# Substitutions in a minibinder against a DUF3224 domain-containing protein

The target is a DUF3224 domain-containing protein from Micromonosporaceae.

Target sequence: MTERATGTFTTAFEPLTSDDETIGRMRVRKTISGDLTGSGVAEMMSVGTAVEGSAGYVAIDRITGTLGGRQGSFVLQHFGLMARGQGTLTVSVVPDSGTGELTGLTGFFDIVNENGVHTYTFDYELS

Starting minibinder: EEKELSEEQLEQFISFAKEYGEKYGVDYEDIKEFLEKNPNFSELAKALKEQSEDNPFFSELYFPLLFLRFQ

Backbone model:
């Protein structure tokens, strides 16, 4: 059965060095509130292109905390593409990355910016 | 219509610029003025690209902006 968690998060950025200066690398730290409460640390890589608004990014994002009363950790993988200002972002649980009470976690994480607030909807299952 | 940075996104962008901009000779007032002139993602991205020819810190700012734009 699919369950749904909602809440908000904040982020802080830290630049990381890259051997290829055209590839941006950053560490992103998240503080997460709501049905998922905890913290996240992600490392991302991104590129822009010669065409304004066309870009790509990937990230690996480890979350530690409590989800619906269950304590553990899991990993999210981000895959984003933008084509001339039109973006898509898929954020998925890495298979078998769940620990503790989150063992067997699967799901998709959706991010929405409303009224200057980052909100999320996490649709998940435990097997 | 062009999306503008939210208040939260602006705060995060400014925080990054303040913390990491000093070593490139870019101060907080310059960042504020720059953001006032370029209130949406598209305009800001173009402006950062133009300024990066003179100061590589502006190319560094592009990547945090790109992250926020995907959010």
């Amino acid at each position: 059965m699919t369950e749904r968690a909602t809440g908000t998060f904040t982020t802080a950025f830290e630049p990381l060095t890259s051997d290829d200066e055209t590839i941006g690398r950053m560490r992103v730290r998240k503080t997460i509130s709501g049905d998922l409460t905890g913290s996240g640390v992600a490392e991302m890589m991104s590129v822009g292109t010669a065409v304004e608004g066309s870009a790509g990014y990937v990230a690996i994002d480890r979350i530690t905390g409590t989800l619906g009363g269950r304590q553990g950790s899991f990993v999210l993988q981000h895959f984003g593409l933008m084509a001339r200002g039109q973006g898509t972002l898929t954020v998925s649980v890495v298979p078998d990355s769940g620990t503790g009470e989150l063992t067997g976690l699967t799901g998709f994480f959706d991010i929405v910016n409303e009224n200057g607030v980052h909100t999320y909807t996490f649709d998940y299952e435990l097997s | 219509e062009e999306k503008e940075l939210s208040e939260e996104q602006l705060e995060q962008f400014i925080s990054f610029a303040k913390e990491y901009g000093e070593k490139y000779g870019v101060d907080y007032e310059d960042i504020k003025e720059f953001l006032e002139k370029n209130p949406n993602f598209s305009e800001l991205a173009k402006a950062l690209k133009e300024q990066s020819e003179d100061n590589p810190f502006f190319s560094e700012l592009y990547f945090p902006l790109l992250f926020l734009r995907f959010q």

All structures and binding effects described here were predicted by a model, and none was measured in an experiment.

## Step 1: Ser42Tyr

Ser42Tyr, in the binder's third helix, made binding less likely by the model. The serine had hydrogen-bonded to Glu52 in a target loop, whereas the variant could not be placed reliably. The ring may have been too bulky, and the starting design remained the reference.

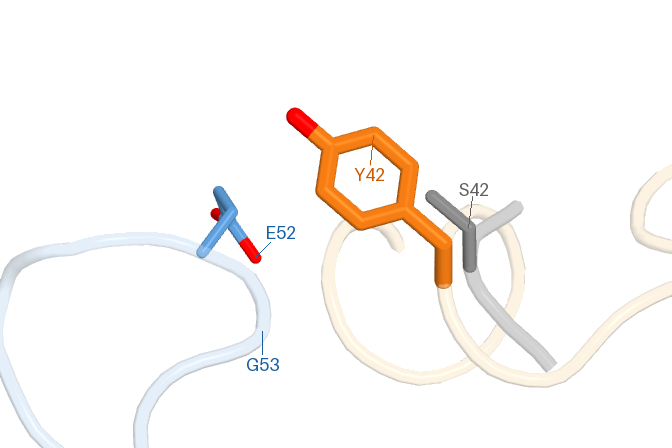
Ser42Tyr near target Glu52 and Gly53, with the old side chain gray, the new one orange and target residues blue. Throughout, dashed lines are the polar contacts of just the one model drawn; the text counts only contacts that most of the models share.

## Step 2: Glu60Tyr

With Glu60Tyr, in the fourth helix, the model found the design more likely to bind. Glutamate had only grazed target Pro15, but tyrosine rested against it, and binder Phe63 gained contact with target Ser46. Aromatic rings stack well on proline, a plausible source of the gain. This variant became the reference.

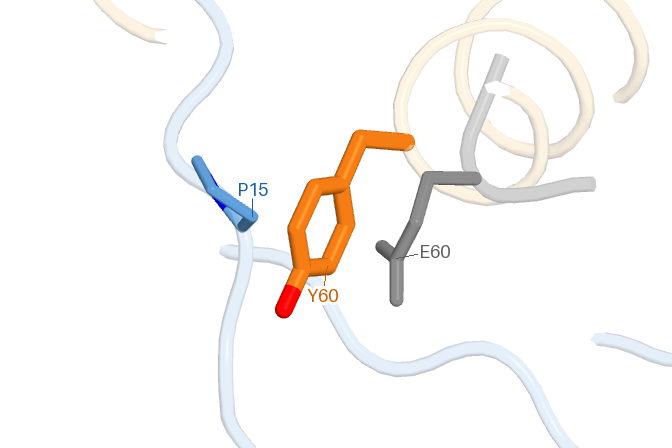
Glu60Tyr beside target Pro15.

## Step 3: Arg69His/Gln71Tyr

Arg69His/Gln71Tyr, at the binder's C-terminal end, left it far less likely to bind in the model and was discarded. Arg69 had formed a salt bridge with target Glu52 and touched Met82, while Gln71 had hydrogen-bonded to target Tyr57 and lain against Ile111 and His118. No dependable pose emerged, and either substitution could have been responsible.

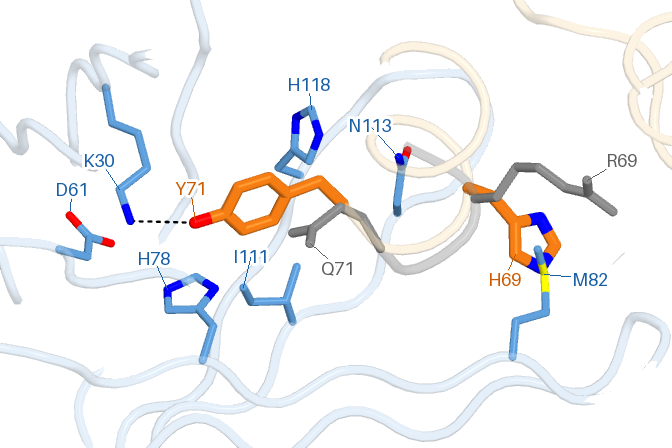
Arg69His/Gln71Tyr with target residues including Met82, Ile111 and His118.

## Step 4: Gln9Pro

The predicted chance of binding fell sharply with Gln9Pro, which was dropped. The glutamine, in the first helix, had touched target Gly116; the variant's placement was uncertain. Proline lacks the backbone hydrogen needed for helical hydrogen bonding, so it may have distorted the helix.

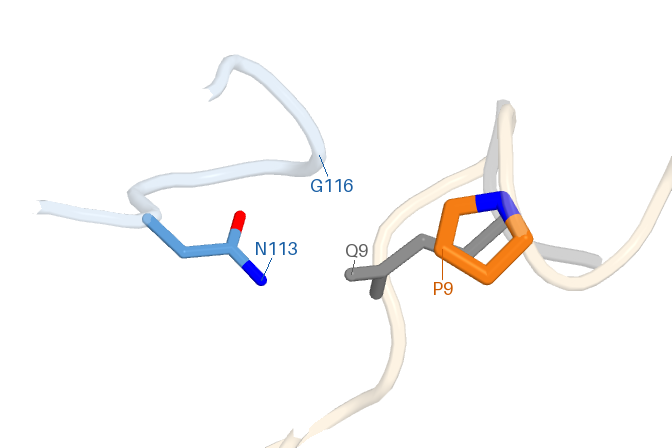
Gln9Pro laid onto the earlier design's pose, near target Asn113 and Gly116.

## Step 5: Ser6Thr/Phe67Tyr

Ser6Thr/Phe67Tyr was more likely to bind, by the model, and became the reference. Binder residue 6, in a loop, shifted from target Asn115 to Gly116. In the fourth helix, Tyr67 kept phenylalanine's contacts with target Phe13, Met26, Val28, Met44 and Tyr57 and also reached Thr11. Binder Gln12 gained a hydrogen bond to the target's Phe13 backbone, while Gln71 lost its bond to Tyr57. Neither substitution could be credited alone.

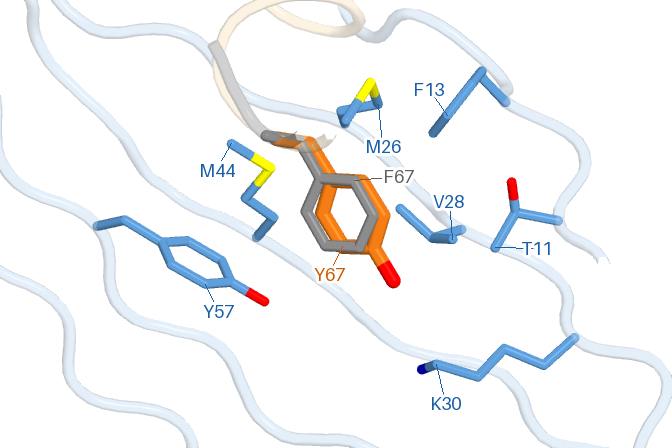
Phe67Tyr among target Thr11, Phe13, Met26, Val28, Met44 and Tyr57.

## Step 6: Gln12Glu

Gln12Glu, in the first helix, raised the modelled likelihood of binding and was carried forward. Like glutamine, glutamate touched target Phe13 and hydrogen-bonded to its backbone, though it no longer met Ala12. Binder Gln71 gained a backbone hydrogen bond with target Asn113. These small shifts did not clearly explain the improvement.

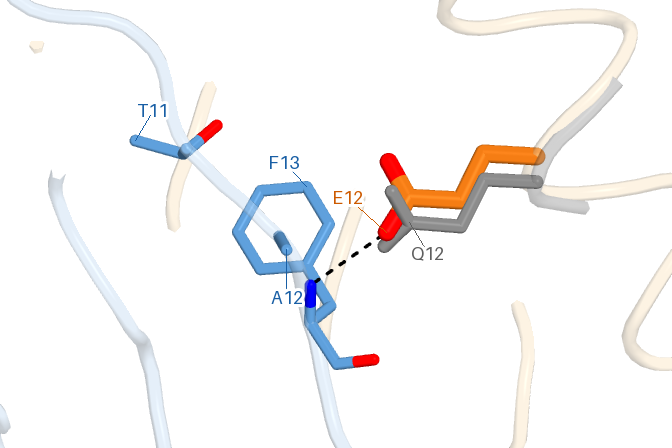
Gln12Glu beside target Thr11, Ala12 and Phe13.

## Step 7: Ser42Asn

The model judged Ser42Asn less likely to bind, so serine stayed. Both side chains only brushed target Glu52, but binder Phe13 and Lys49 lost their respective contacts with target Phe13 and Thr49. Together with the tyrosine result, this suggested a preference for a small residue.

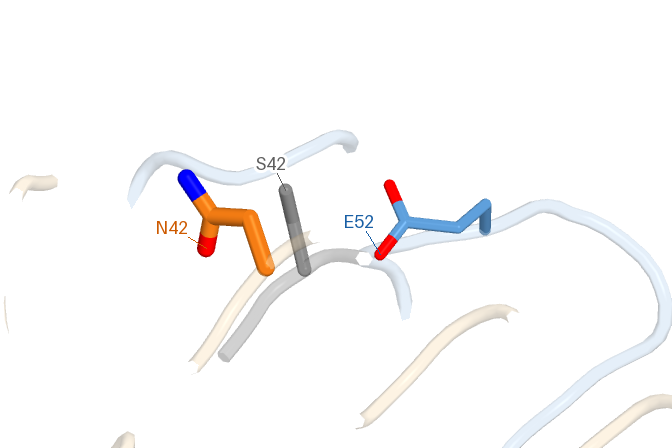
Ser42Asn near target Glu52.

## Step 8: Pro64Ile

Pro64Ile, in the fourth helix, gave a design more likely to bind by the model, and a new reference. Isoleucine met target Phe13 and Met26, as proline had, and may have steadied the helix while keeping the contact hydrophobic. Binder Glu8 gained a hydrogen bond to the target's Val117 backbone, and Glu12 switched its bond from target Phe13 to Thr11.

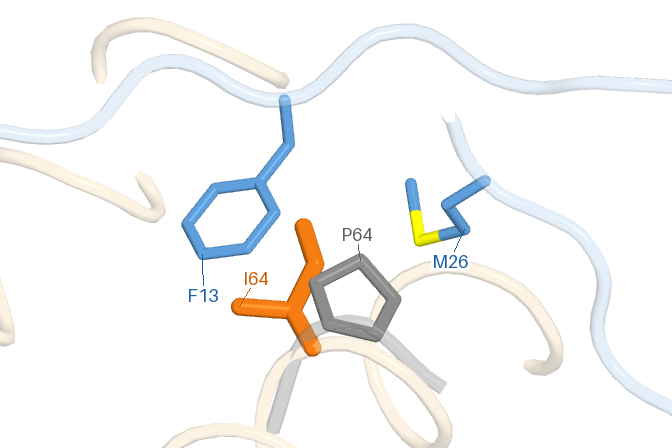
Pro64Ile against target Phe13 and Met26.

## Step 9: Tyr67Val

Binding became much less likely in the model with Tyr67Val, and tyrosine was retained. Valine still touched target Phe13 and Met44 but fell short of Thr11, Val28 and Tyr57. The short side chain probably left this largely hydrophobic patch underfilled.

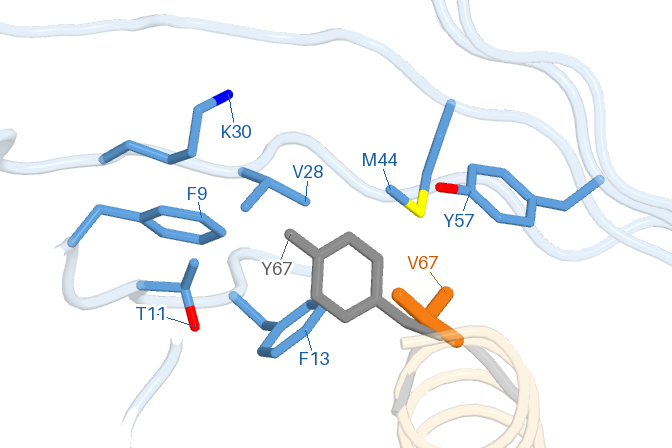
Tyr67Val with target Thr11, Phe13, Val28, Met44 and Tyr57.

## Step 10: Phe63Glu/Tyr67Phe

Phe63Glu/Tyr67Phe was about as likely to bind as the reference, by the model, and was not adopted. Phe63 had lain on target Ile23 and Gly24; glutamate met Gly24 and Met26 and hydrogen-bonded to Ser46. Binder Phe67 kept all of tyrosine's contacts. The ring at 67 thus seemed more important than its hydroxyl, although the two substitutions might have offset each other.

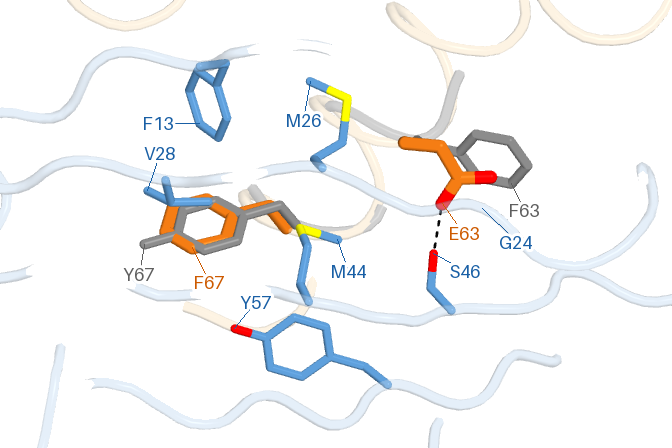
Phe63Glu/Tyr67Phe with target residues including Phe13, Gly24, Met26, Ser46 and Tyr57.

## Step 11: Leu68Arg

Leu68Arg, in the fourth helix, greatly reduced the predicted likelihood of binding and was set aside. Leucine had hardly reached target His118, whereas arginine hydrogen-bonded to it and to Thr11 and touched Phe13. However, binder Glu12 lost its bond to target Thr11, and Glu8 its bond to Val117. The long, charged side chain may have disturbed the first helix's fit.

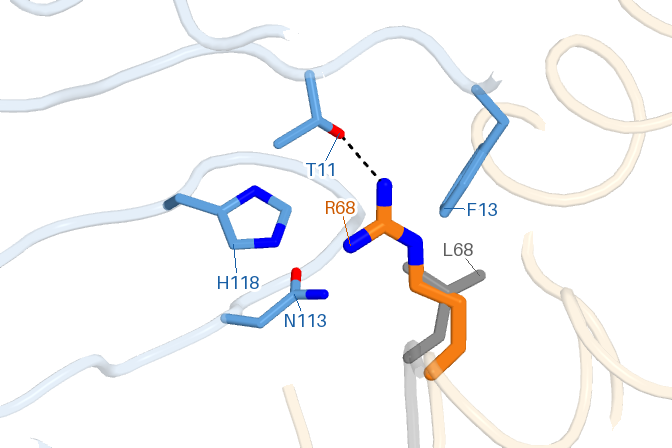
Leu68Arg near target Thr11, Phe13 and His118.

## Step 12: Tyr60Val/Leu66Lys

By the model, Tyr60Val/Leu66Lys was far less likely to bind, and the reference stood. Valine kept tyrosine's contact with target Met26 but lost Pro15. Lysine lay where leucine had, against target Val47 and Ala55, bringing a charge to a nonpolar surface. Either change could have been costly.

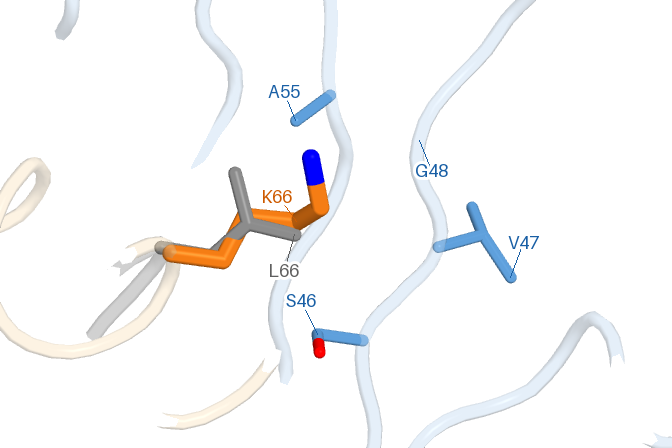
Leu66Lys beside target Ser46, Val47, Gly48 and Ala55.

## Step 13: Tyr60Trp

Tyr60Trp made no appreciable difference to the modelled chance of binding, so tyrosine remained. Tryptophan preserved the contacts with target Pro15 and Met26 and extended to Leu16. The site apparently accepted a larger aromatic ring without rewarding it.

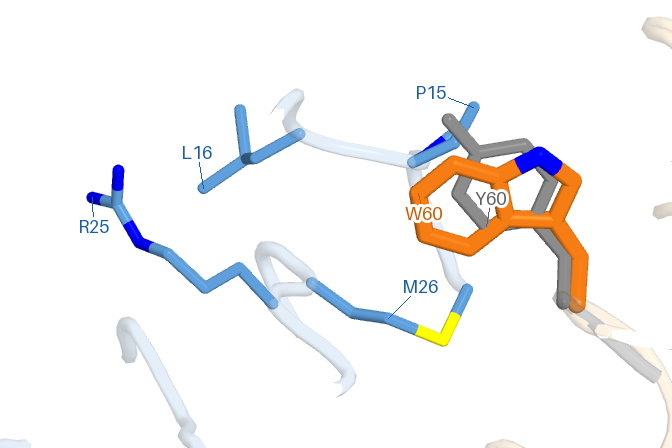
Tyr60Trp with target Pro15, Leu16, Arg25 and Met26.

## Step 14: Phe16Leu

After Phe16Leu, in the first helix, the model rated binding far less likely, and phenylalanine was kept. Its ring had spanned target Phe13, Glu14, Pro15 and Met26, while leucine merely skimmed Phe13. Binder Glu8 and Glu12 also lost hydrogen bonds, suggesting that the ring helped seat the whole helix.

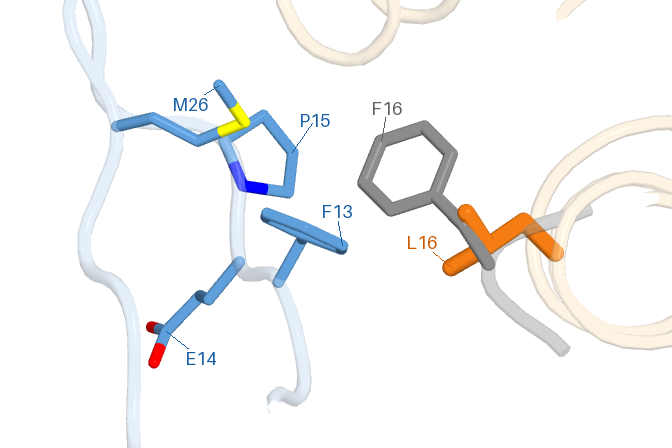
Phe16Leu beside target Phe13, Glu14, Pro15 and Met26.

## Step 15: Arg69Tyr

Arg69Tyr, in the fourth helix, was much less likely to bind according to the model and was rejected. Tyrosine still touched target Met82 and hydrogen-bonded to the Gly87 backbone, but the salt bridge with Glu52 was gone. Binder Glu2 also came near that like-charged glutamate. Losing the positive charge was a likely cause, consistent with step 3.

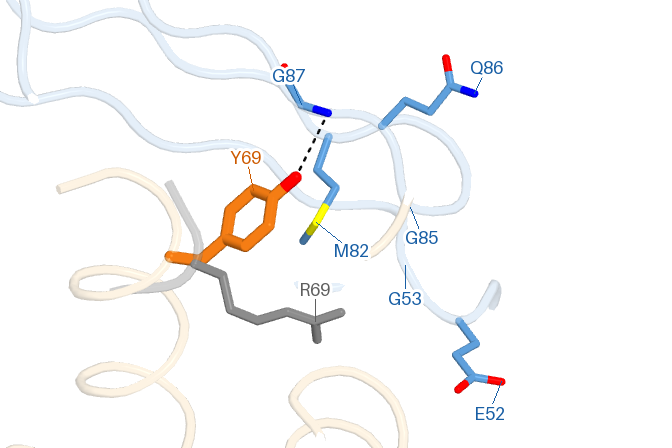
Arg69Tyr near target Glu52, Met82 and Gly87.

## Step 16: Lys46Asp

The predicted likelihood of binding held roughly level with Lys46Asp, in the third helix, and the reference was unchanged. Lysine had rested against target Glu52 without a salt bridge, and aspartate scarcely reached it. This contact seemed to contribute little, even though the charge was reversed.

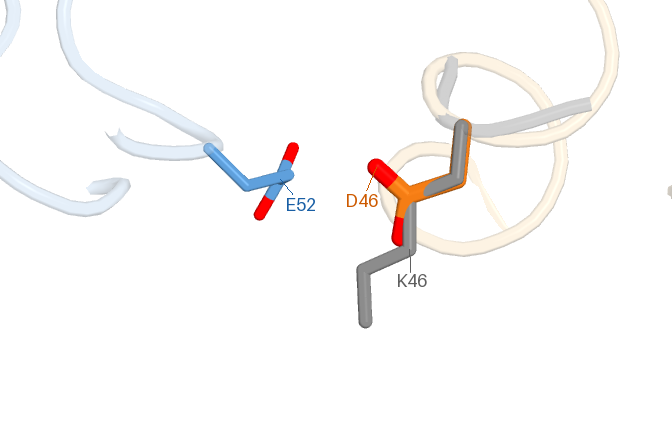
Lys46Asp near target Glu52.

## Step 17: Tyr60Leu

Tyr60Leu made the design far less likely to bind in the model and was not kept. Leucine touched target Pro15 and Met26, just as tyrosine had, but binder Phe16 lost target Glu14, Tyr67 lost Thr11, and Glu8 lost its bond to Val117. Given that tryptophan was tolerated, a flat ring appeared to matter beyond hydrophobicity alone.

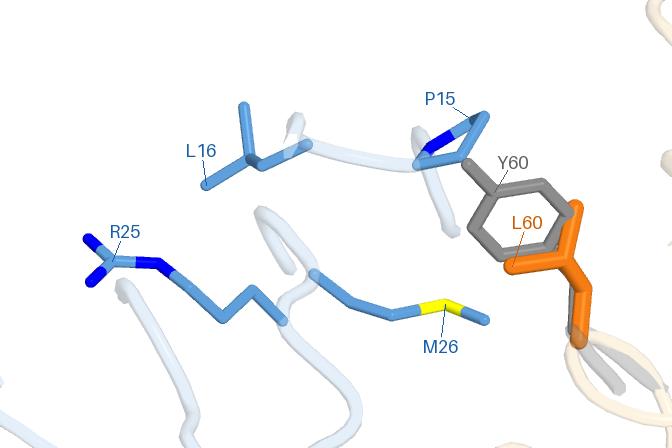
Tyr60Leu with target Pro15, Leu16, Arg25 and Met26.

## Step 18: Tyr20Ala

The model gave Tyr20Ala, in the first helix, a lower chance of binding, so it was passed over. Tyrosine had covered target Glu14 and Pro15, whereas alanine made no lasting contact. Binder Asp54 also approached the like-charged target Glu21. Removing the ring probably weakened the hold around Pro15.

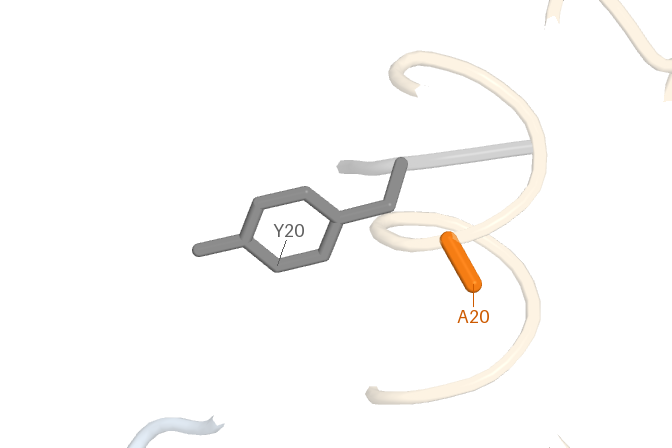
Tyr20Ala, with the old binder laid onto the new pose and no target residue close enough to be drawn.

## Step 19: Gln71Met

With Gln71Met, at the binder's C-terminus, binding was predicted to be about equally likely, and glutamine stayed. Glutamine had touched target Ile111; methionine added Tyr57, Leu89 and His118, plus a backbone hydrogen bond with Asn113. Binder Glu8 lost its bond to target Val117, and the broader contact brought no net benefit.

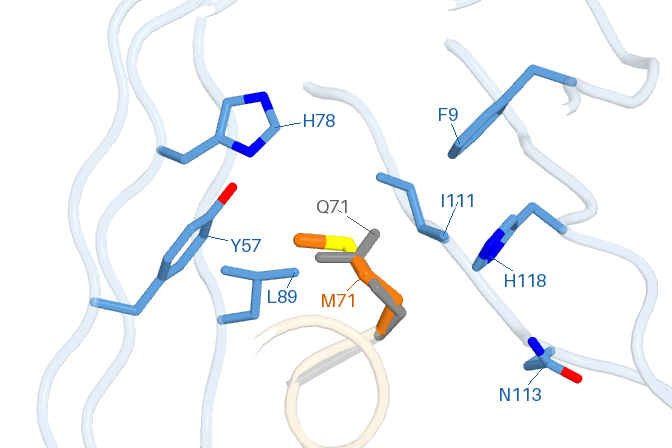
Gln71Met among target Tyr57, Leu89, Ile111, Asn113 and His118.

## The final design

The best design was the reference from step 8, carrying Ser6Thr/Gln12Glu/Glu60Tyr/Pro64Ile/Phe67Tyr. By the model, it was far more likely to bind than the starting design, and its interface was predicted with confidence.

Final minibinder: EEKELTEEQLEEFISFAKEYGEKYGVDYEDIKEFLEKNPNFSELAKALKEQSEDNPFFSYLYFILLYLRFQ

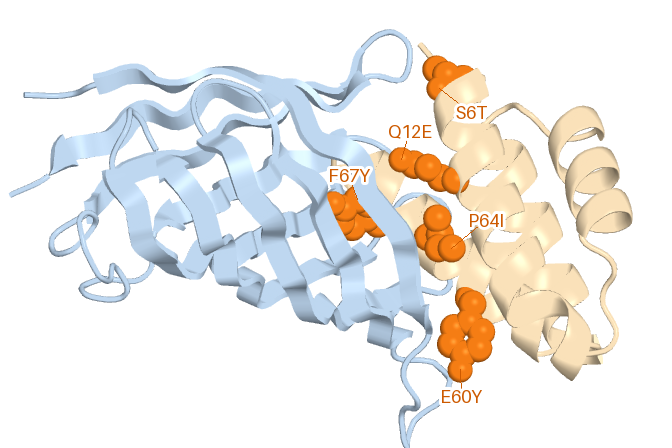
The final complex, with the target pale blue, the binder pale orange and side chains that differ from the start as orange spheres.

## What this target wants from a binder

The predictions favored aromatic side chains on the target's strands: binder Phe16 and Tyr20 around target Phe13 to Pro15, tyrosine or tryptophan at 60 against Pro15 and Met26, and tyrosine, or probably phenylalanine, at 67 over Val28, Met44 and Tyr57. Isoleucine was preferred to proline at binder position 64. Binder Phe70 covered target Ala55 to Tyr57 and Gly80 to Met82, though it was never varied.

Among the binder's polar residues, the model favored Arg69 paired with target Glu52, glutamate at 12 near target Thr11, and a small serine at 42. Positions 46 and 71, and possibly 63, showed some latitude.

The predictions argued against replacing the rings at 16, 20, 60 or 67 with aliphatic side chains, and against proline at 9, arginine at 68 or losing the charge at 69. Extra contacts alone were a poor guide, particularly when they came at the expense of those made by the binder's first helix.